Case Study: A Minibinder Against a Sulfocyanin-like Domain

The target is the sulfocyanin-like C-terminal domain-containing protein, from Bacteria.

Target sequence: MSQCRSVPLLVVLPLLAGTPAAAQSAGAAERTSWLTADSAARTATITLEVTNPPGSPSAQLNGYREGAVQIVVPLRWTLGWDWRSADSAAKHSLVLMAEREKLPTEGGRPAFTNAMSRGVTTGLAGGQSDRTTFETEEAGWFWLLCGVPGHALAGEWIGLRVDPEATTAGVKLKGRKGGE

Starting binder sequence: QDFRYLRDYLVSAEGAEEFFRLLREEAKDKDSRYTQDQLNGLFVAFAERAIRNNKDKEFRRVMRRNFEEIRKEASGSPSLRQAADEELAYLARQ

In silico complex, binder last:
Amino acid sequence: MSQCRSVPLLVVLPLLAGTPAAAQSAGAAERTSWLTADSAARTATITLEVTNPPGSPSAQLNGYREGAVQIVVPLRWTLGWDWRSADSAAKHSLVLMAEREKLPTEGGRPAFTNAMSRGVTTGLAGGQSDRTTFETEEAGWFWLLCGVPGHALAGEWIGLRVDPEATTAGVKLKGRKGGE
Amino acid sequence: QDFRYLRDYLVSAEGAEEFFRLLREEAKDKDSRYTQDQLNGLFVAFAERAIRNNKDKEFRRVMRRNFEEIRKEASGSPSLRQAADEELAYLARQ
Repeated sequence: MSQCRSVPLLVVLPLLAGTPAAAQSAGAAERTSWLTADSAARTATITLEVTNPPGSPSAQLNGYREGAVQIVVPLRWTLGWDWRSADSAAKHSLVLMAEREKLPTEGGRPAFTNAMSRGVTTGLAGGQSDRTTFETEEAGWFWLLCGVPGHALAGEWIGLRVDPEATTAGVKLKGRKGGE
Repeated sequence: QDFRYLRDYLVSAEGAEEFFRLLREEAKDKDSRYTQDQLNGLFVAFAERAIRNNKDKEFRRVMRRNFEEIRKEASGSPSLRQAADEELAYLARQ
């Protein structure tokens, strides 16, 4: 007669219970100072500045290039931008285009009506600005790119996703500022 | 391609000639992932800043010649032709 104690030790895996934070950083869009959102009004505004730092392969949008940041906005919101250029050495523009397999040589048809600046292919000079608003009419993946020939190919673009599951606007970091 | 490496060629007349030659050889490669218009667009994008930062006469003469070639090749891209024309006009004012 042996006596055996069978108290099942439930679990203890603090390792399993203690790891939720790392998974969260991969999935959530975050707030940023240059993107304002009003979920009650279903509106968002992107404040963008073009710079062209020495040593960078391309001009940058808020310090990002080559899709290093992705803006996430809900479907059927009013989205707009306050865009300006701080680059006196080149002309720049902004257009939202549907993502395809390859970046375009130059700006073309905007994904949504009004989702483009003035001078999409000819560009605006340093110190100039542009404002527009448009509706996020279709879910999907898009580029916010400069339409001046060669600029997007050189890296002057960031990502944008219209997400039917999103309830507010935010950003996801996909790479580093400067796009090294 | 490392665009930073290619951009570094645009600091001398010899570098500008070599960079353009490399782009022309890439445009002839049937396996290239770039079209000629894409390669010419990249040249203009890198060159527009370079010609404003370098006043050397030989460098600018080579760059003018390169923009003239791009203008001729841009028959299917009015925007690329206009971009080349704008840089040629800038150089002419110097």

Everything that follows was computed, not measured: the structures are modelled, and the rankings come from a model's own judgement of each interface.

1. The first candidate carried one substitution on the starting design, serine 79 to arginine. Computed binding went down sharply, and the starting design remained the running best. Ser79, on the binder's helix 5, had hydrogen-bonded to the target's Glu106 and rested against its Thr121. With arginine the model settled on no reliable placement. Opposite charges might have suggested a good match with Glu106, so the bulk of the longer side chain is the likelier problem.

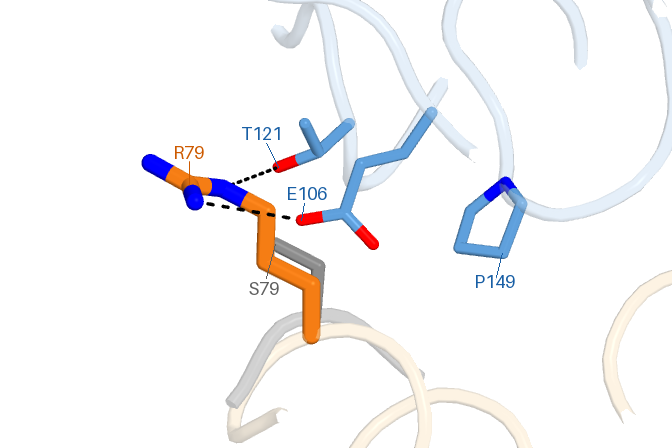
Serine 79 to arginine, with the old side chain in gray, the new one in orange and the target's Glu106, Thr121 and Pro149 in blue. Each close-up shows one of several predicted models, with close polar atoms joined by dashes; some don't hold up in repeat predictions, and the text doesn't count them.

2. Alanine 45 to serine was the only substitution in the next candidate. It underperformed the running best in silico, by a clear but not drastic margin, and was set aside. Ala45 sits on the binder's helix 3, against the target's Gly150 and His151, and Ser45 touched the same two residues. The contacts therefore do not explain the drop. One possibility is that the added hydroxyl gained no hydrogen bond to repay the cost of burying it.

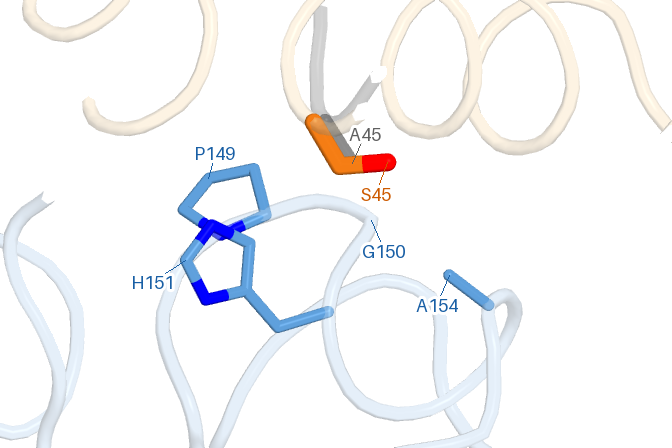
Alanine 45 to serine, beside the target's Pro149, Gly150, His151 and Ala154.

3. Two helix 3 substitutions came together here: glutamine 38 to valine and alanine 45 to proline. The candidate was expected to be a much weaker binder than the running best, which did not change. Gln38 had lain against the target's Leu153, and Ala45 against Gly150 and His151; neither replacement was given a dependable position. Proline fits poorly within a helix, which may have contributed, but the pair was not separated.

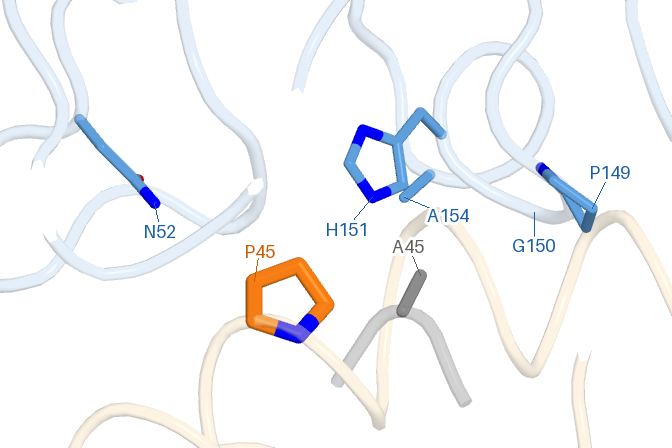
Alanine 45 to proline, laid onto the earlier design's pose, with the target's Asn52, Pro149, Gly150, His151 and Ala154.

4. This candidate paired alanine 45 to aspartate with leucine 80 to isoleucine. Computed binding fell a long way, and the running best was kept. Ala45 made the contacts with the target's Gly150 and His151 already described, while Leu80, on helix 5, only brushed Glu106 and Pro149. The model found no trustworthy arrangement for the new pair. A charged group where a small nonpolar one had been is a plausible cause, though the isoleucine cannot be ruled out.

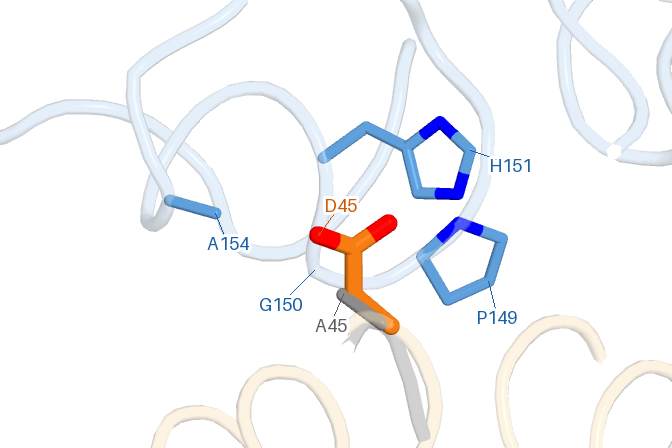
Alanine 45 to aspartate, laid onto the earlier design's pose, near the target's Pro149, Gly150, His151 and Ala154.

5. Leucine 42 to serine was tried alone. The candidate underperformed heavily in silico, leaving the running best in place. Leu42, on the binder's helix 3, had pressed against the target's Leu153 and Ala154, a nonpolar side chain meeting nonpolar neighbors. Serine is smaller and polar, so it probably could not replace that hydrophobic contact, and the modelled interface lost its definition.

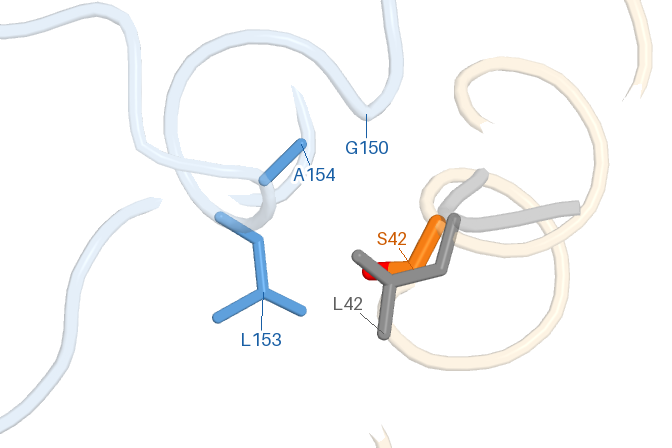
Leucine 42 to serine, facing the target's Gly150, Leu153 and Ala154.

6. The next candidate changed leucine 42 to histidine and arginine 49 to asparagine, both on helix 3. It was predicted to bind far more weakly than the running best and was not carried forward. Leu42 had covered the target's Leu153 and Ala154. Arg49 had hydrogen-bonded to the backbone of Asn52 and Pro53 and to the side chain of Asn52. Asparagine is shorter and uncharged, so it may not have covered the same ground, but the contacts cannot divide the loss between the two changes.

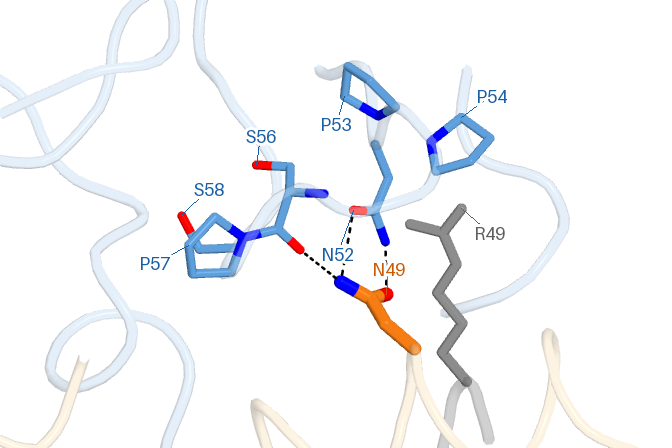
Arginine 49 to asparagine, with the target's Asn52, Pro53, Pro54, Ser56, Pro57 and Ser58.

7. Glutamate 48 to tyrosine was the sole substitution. Computed binding dropped severely, and the running best stood. Glu48, on helix 3, had touched the target's Ala90 and hydrogen-bonded to His151. Tyr48 kept the first contact and lost the second, while the binder's Gln38 newly met Thr105. Losing the polar partnership with His151 is the most visible reason for the result.

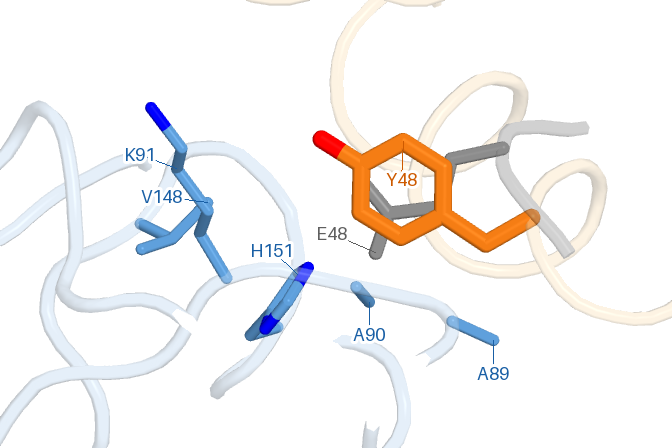
Glutamate 48 to tyrosine, near the target's Ala89, Ala90, Lys91, Val148 and His151.

8. Serine 79 to alanine returned to the helix 5 position from the first candidate. It outperformed the running best in silico and replaced it. The hydrogen bond to the target's Glu106 disappeared, yet Ala79 still lay against Glu106 and Thr121. Elsewhere, the binder's Gln38 gained a hydrogen bond to the backbone of Leu103, and Arg49 exchanged its bond to the Asn52 side chain for a salt bridge with Asp87. A small nonpolar residue seems to suit this spot, perhaps because it has no hydroxyl to satisfy.

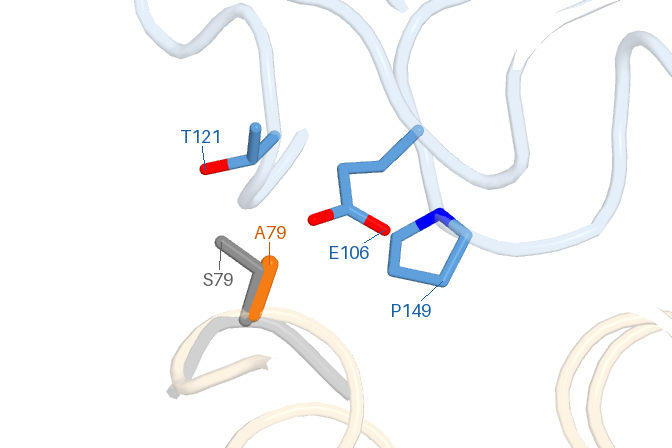
Serine 79 to alanine, with the target's Glu106, Thr121 and Pro149.

9. Built on the Ala79 design, this candidate joined tyrosine 5 to histidine with arginine 52 to leucine. It was expected to be a weaker binder, and the running best held. Position 5, on helix 1, made no lasting contact with the target before or after. Position 52, on helix 3, lay against the target's Ala89 in both versions. Glu48 lost its contact with Ala90, and Ala79 moved from Glu106 to Pro149. Removing the charge of arginine may have mattered, but the contacts do not settle it.

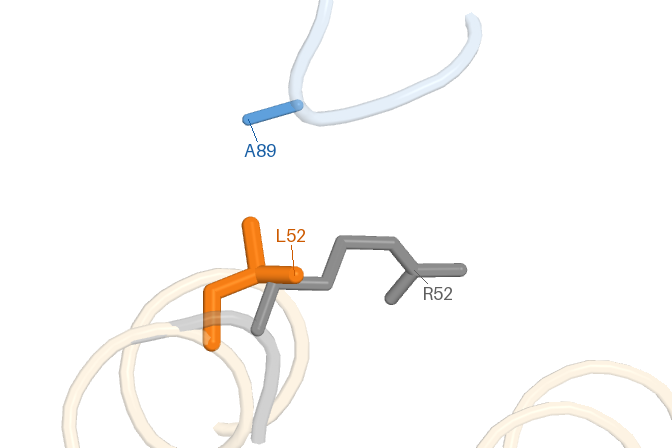
Arginine 52 to leucine, beside the target's Ala89.

10. Two more helix 3 substitutions were combined: glutamine 38 to serine and glycine 41 to alanine. Computed binding went up, and this candidate became the running best. Gln38 had bonded to the backbone of the target's Leu103 and rested on Leu153; Ser38 met Thr105 instead. Gly41 had only grazed Pro149 and Gly150, whereas Ala41 sat firmly against Pro149. Glu48 now also lay against His151, and Arg49 recovered its bond to Asn52 while losing the salt bridge with Asp87. The extra methyl at 41 plausibly helped, but the two changes were not tested apart.

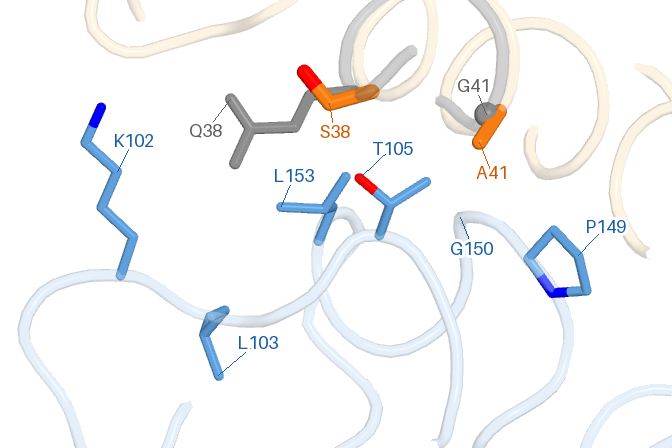
Glutamine 38 to serine and glycine 41 to alanine, with the target's Lys102, Leu103, Thr105, Pro149, Gly150 and Leu153.

11. Leucine 42 to isoleucine and alanine 45 to arginine were introduced together. The candidate underperformed in silico, though without collapsing, and the running best was retained. Ile42 kept the target's Leu153 but lost Ala154, which Arg45 picked up in addition to Gly150 and His151. The binder's Arg49 no longer lay against Asn52. More contact at position 45 did not bring stronger predicted binding; a large charged side chain may be awkward there, though the isoleucine may share the blame.

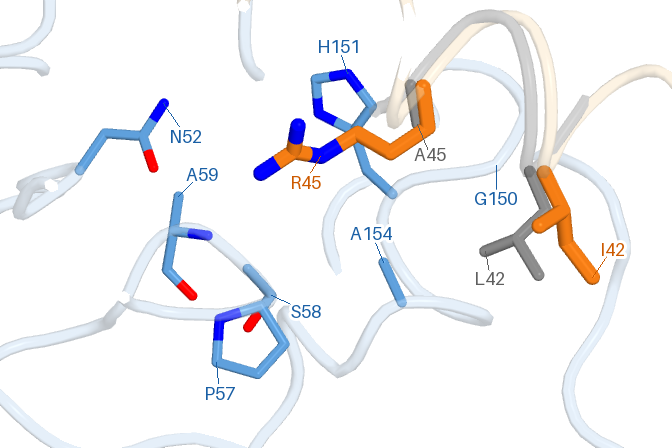
Alanine 45 to arginine and leucine 42 to isoleucine, near the target's Asn52, Pro57, Ser58, Ala59, Gly150, His151 and Ala154.

12. Lysine 28 to arginine, on helix 2, was coupled with alanine 92 to glutamate, on helix 5. Computed binding was essentially unchanged, so the running best stayed. Neither position had a steady contact with the target in either version, which fits the flat result. The one shift noted was the binder's Arg4 coming near the target's Arg65, two positive charges close together.

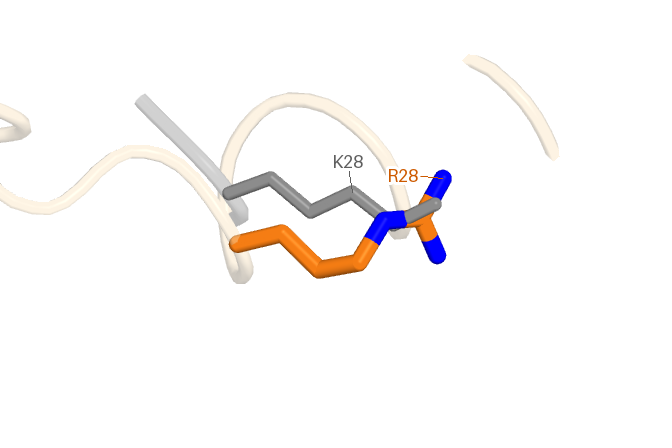
Lysine 28 to arginine, with no target residue close enough to be drawn.

13. Here arginine 49 became valine and arginine 52 became histidine. The candidate was predicted to be a far weaker binder, and the running best was unaffected. Arg49 had bonded to the backbone of the target's Asn52 and Pro53 and to the Asn52 side chain; Arg52 had bonded to the backbone of Ala89. No reliable pose emerged for the replacements. Valine cannot form side-chain hydrogen bonds, a likely part of the loss, but the substitutions were tested only as a pair.

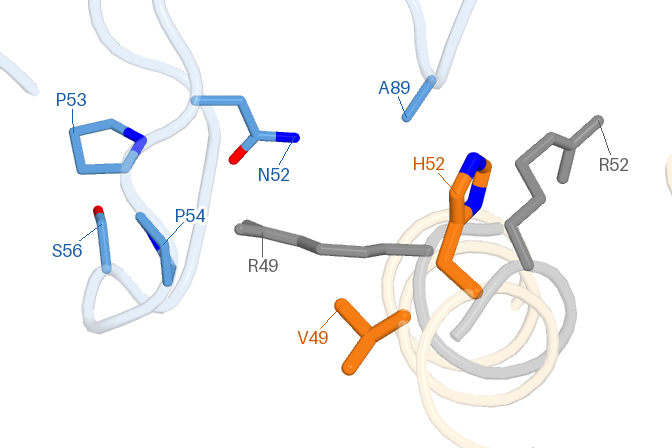
Arginine 49 to valine and arginine 52 to histidine, laid onto the earlier design's pose, with the target's Asn52, Pro53, Pro54, Ser56 and Ala89.

14. Glutamate 48 to lysine was combined with arginine 49 to phenylalanine. Computed binding fell steeply, and the running best remained. Glu48 had hydrogen-bonded to the target's His151 and lain against it, while Arg49 held Asn52 and Pro53. The model could place neither new side chain with assurance. One change reversed a charge and the other removed one along with its hydrogen bonds, so both are reasonable suspects.

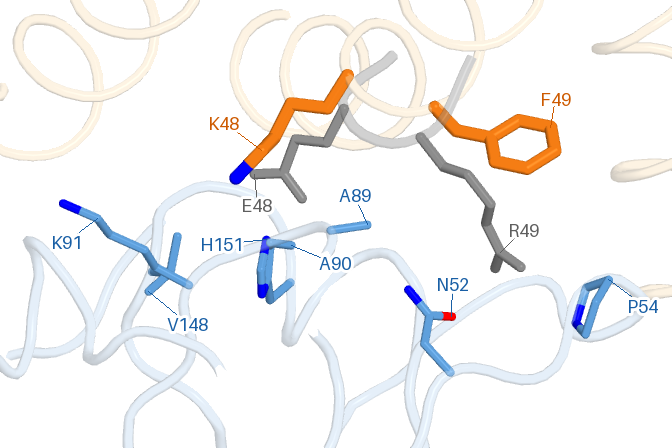
Arginine 49 to phenylalanine and glutamate 48 to lysine, laid onto the earlier design's pose, with the target's Asn52, Pro54, Ala89, Ala90, Lys91, Val148 and His151.

15. Glutamine 1 to phenylalanine and arginine 4 to asparagine altered the start of the binder. The candidate matched the running best in silico, with no real difference, and was not adopted. Residue 1 met nothing on the target in either form. Arg4, on helix 1, had skimmed the target's Pro57 and Glu180, and Asn4 skimmed Pro57 alone. With so little contact to lose, a neutral outcome is unsurprising.

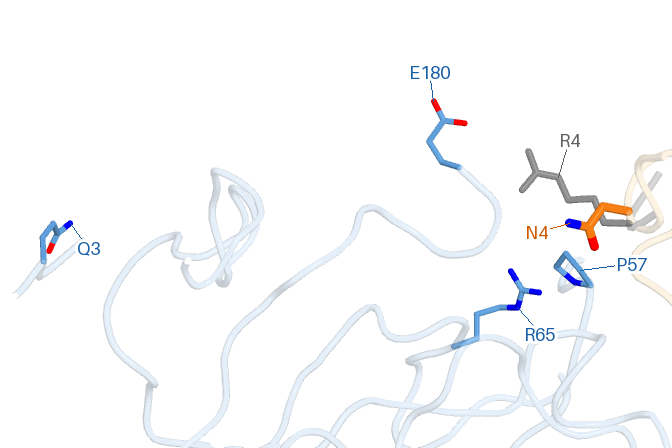
Arginine 4 to asparagine, with the target's Gln3, Pro57, Arg65 and Glu180.

16. Serine 77 to histidine was made alone, in the loop before helix 5. It was expected to be a much weaker binder, and the running best was kept. Ser77 had hydrogen-bonded to the target's Glu106, and no dependable placement was found for His77. Histidine can also form hydrogen bonds, so its greater size is the likelier obstacle.

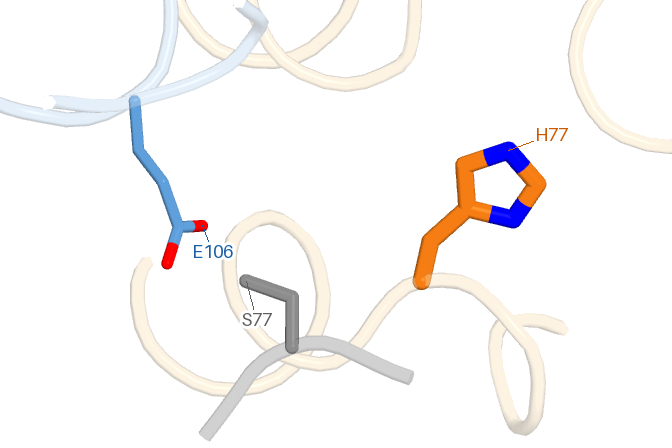
Serine 77 to histidine, laid onto the earlier design's pose, beside the target's Glu106.

17. Alanine 41 to glycine, reversing one of the substitutions in paragraph 10, came with arginine 52 to glutamine. Computed binding went down greatly, and the running best was not displaced. Gly41 merely grazed the target's Pro149 and Gly150, where Ala41 had rested on Pro149. Gln52 kept both the hydrogen bond to the backbone of the target's Ala89 and the contact with that residue. The binder's Arg4 gained a salt bridge with the target's Glu66 but also neared its Arg65. These contacts do not fully explain so large a fall.

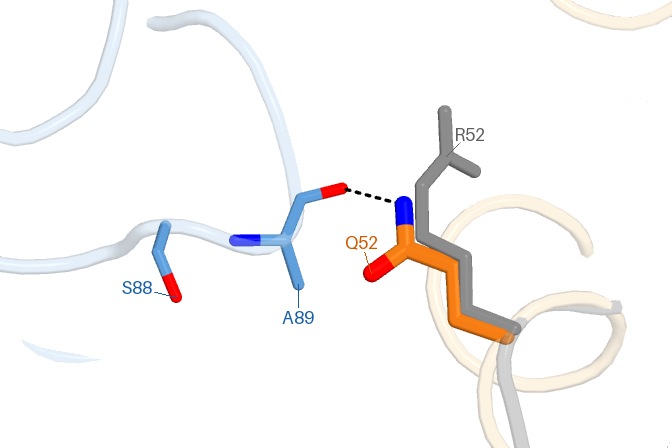
Arginine 52 to glutamine, with the target's Ser88 and Ala89.

The overall best was the candidate from paragraph 10, which combined Ser38, Ala41 and Ala79 and was predicted to bind far better than the starting design.

Final binder sequence: QDFRYLRDYLVSAEGAEEFFRLLREEAKDKDSRYTQDSLNALFVAFAERAIRNNKDKEFRRVMRRNFEEIRKEASGSPALRQAADEELAYLARQ

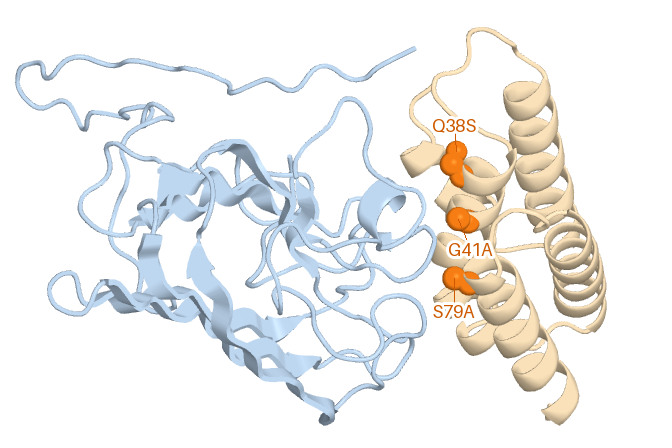
The whole final complex, with the target in pale blue, the binder in pale orange and the side chains that differ from the start as orange spheres.

What this target wants from a binder, as far as the predictions go, is a closely fitted helix 3 supported by small residues at and near the start of helix 5. At position 42 they favor leucine against the target's Leu153 and Ala154; serine alone was heavily penalized. Position 45 favors alanine beside the target's Gly150 and His151: serine was worse by itself, and proline, aspartate and arginine all appeared in weaker pairs. Position 48 favors glutamate, which bonds to the target's His151, over tyrosine.

The binder's arginine 49 appears valuable for its hydrogen bonds to the target's Asn52 and Pro53, though it was replaced only alongside other changes. The same caution applies to the binder's arginine 52 at the target's Ala89, where even a glutamine that kept the contacts belonged to a much weaker candidate. Serine 38 and alanine 41 are favored as a pair, facing the target's Thr105 and Pro149.

Near the target's Glu106, the predictions favor serine at 77 and alanine at 79, and disfavor histidine and arginine there respectively. The broader advice is to avoid bulk where the fit is tight, to avoid polar replacements for leucine 42, and to expect little from positions that hardly meet the target.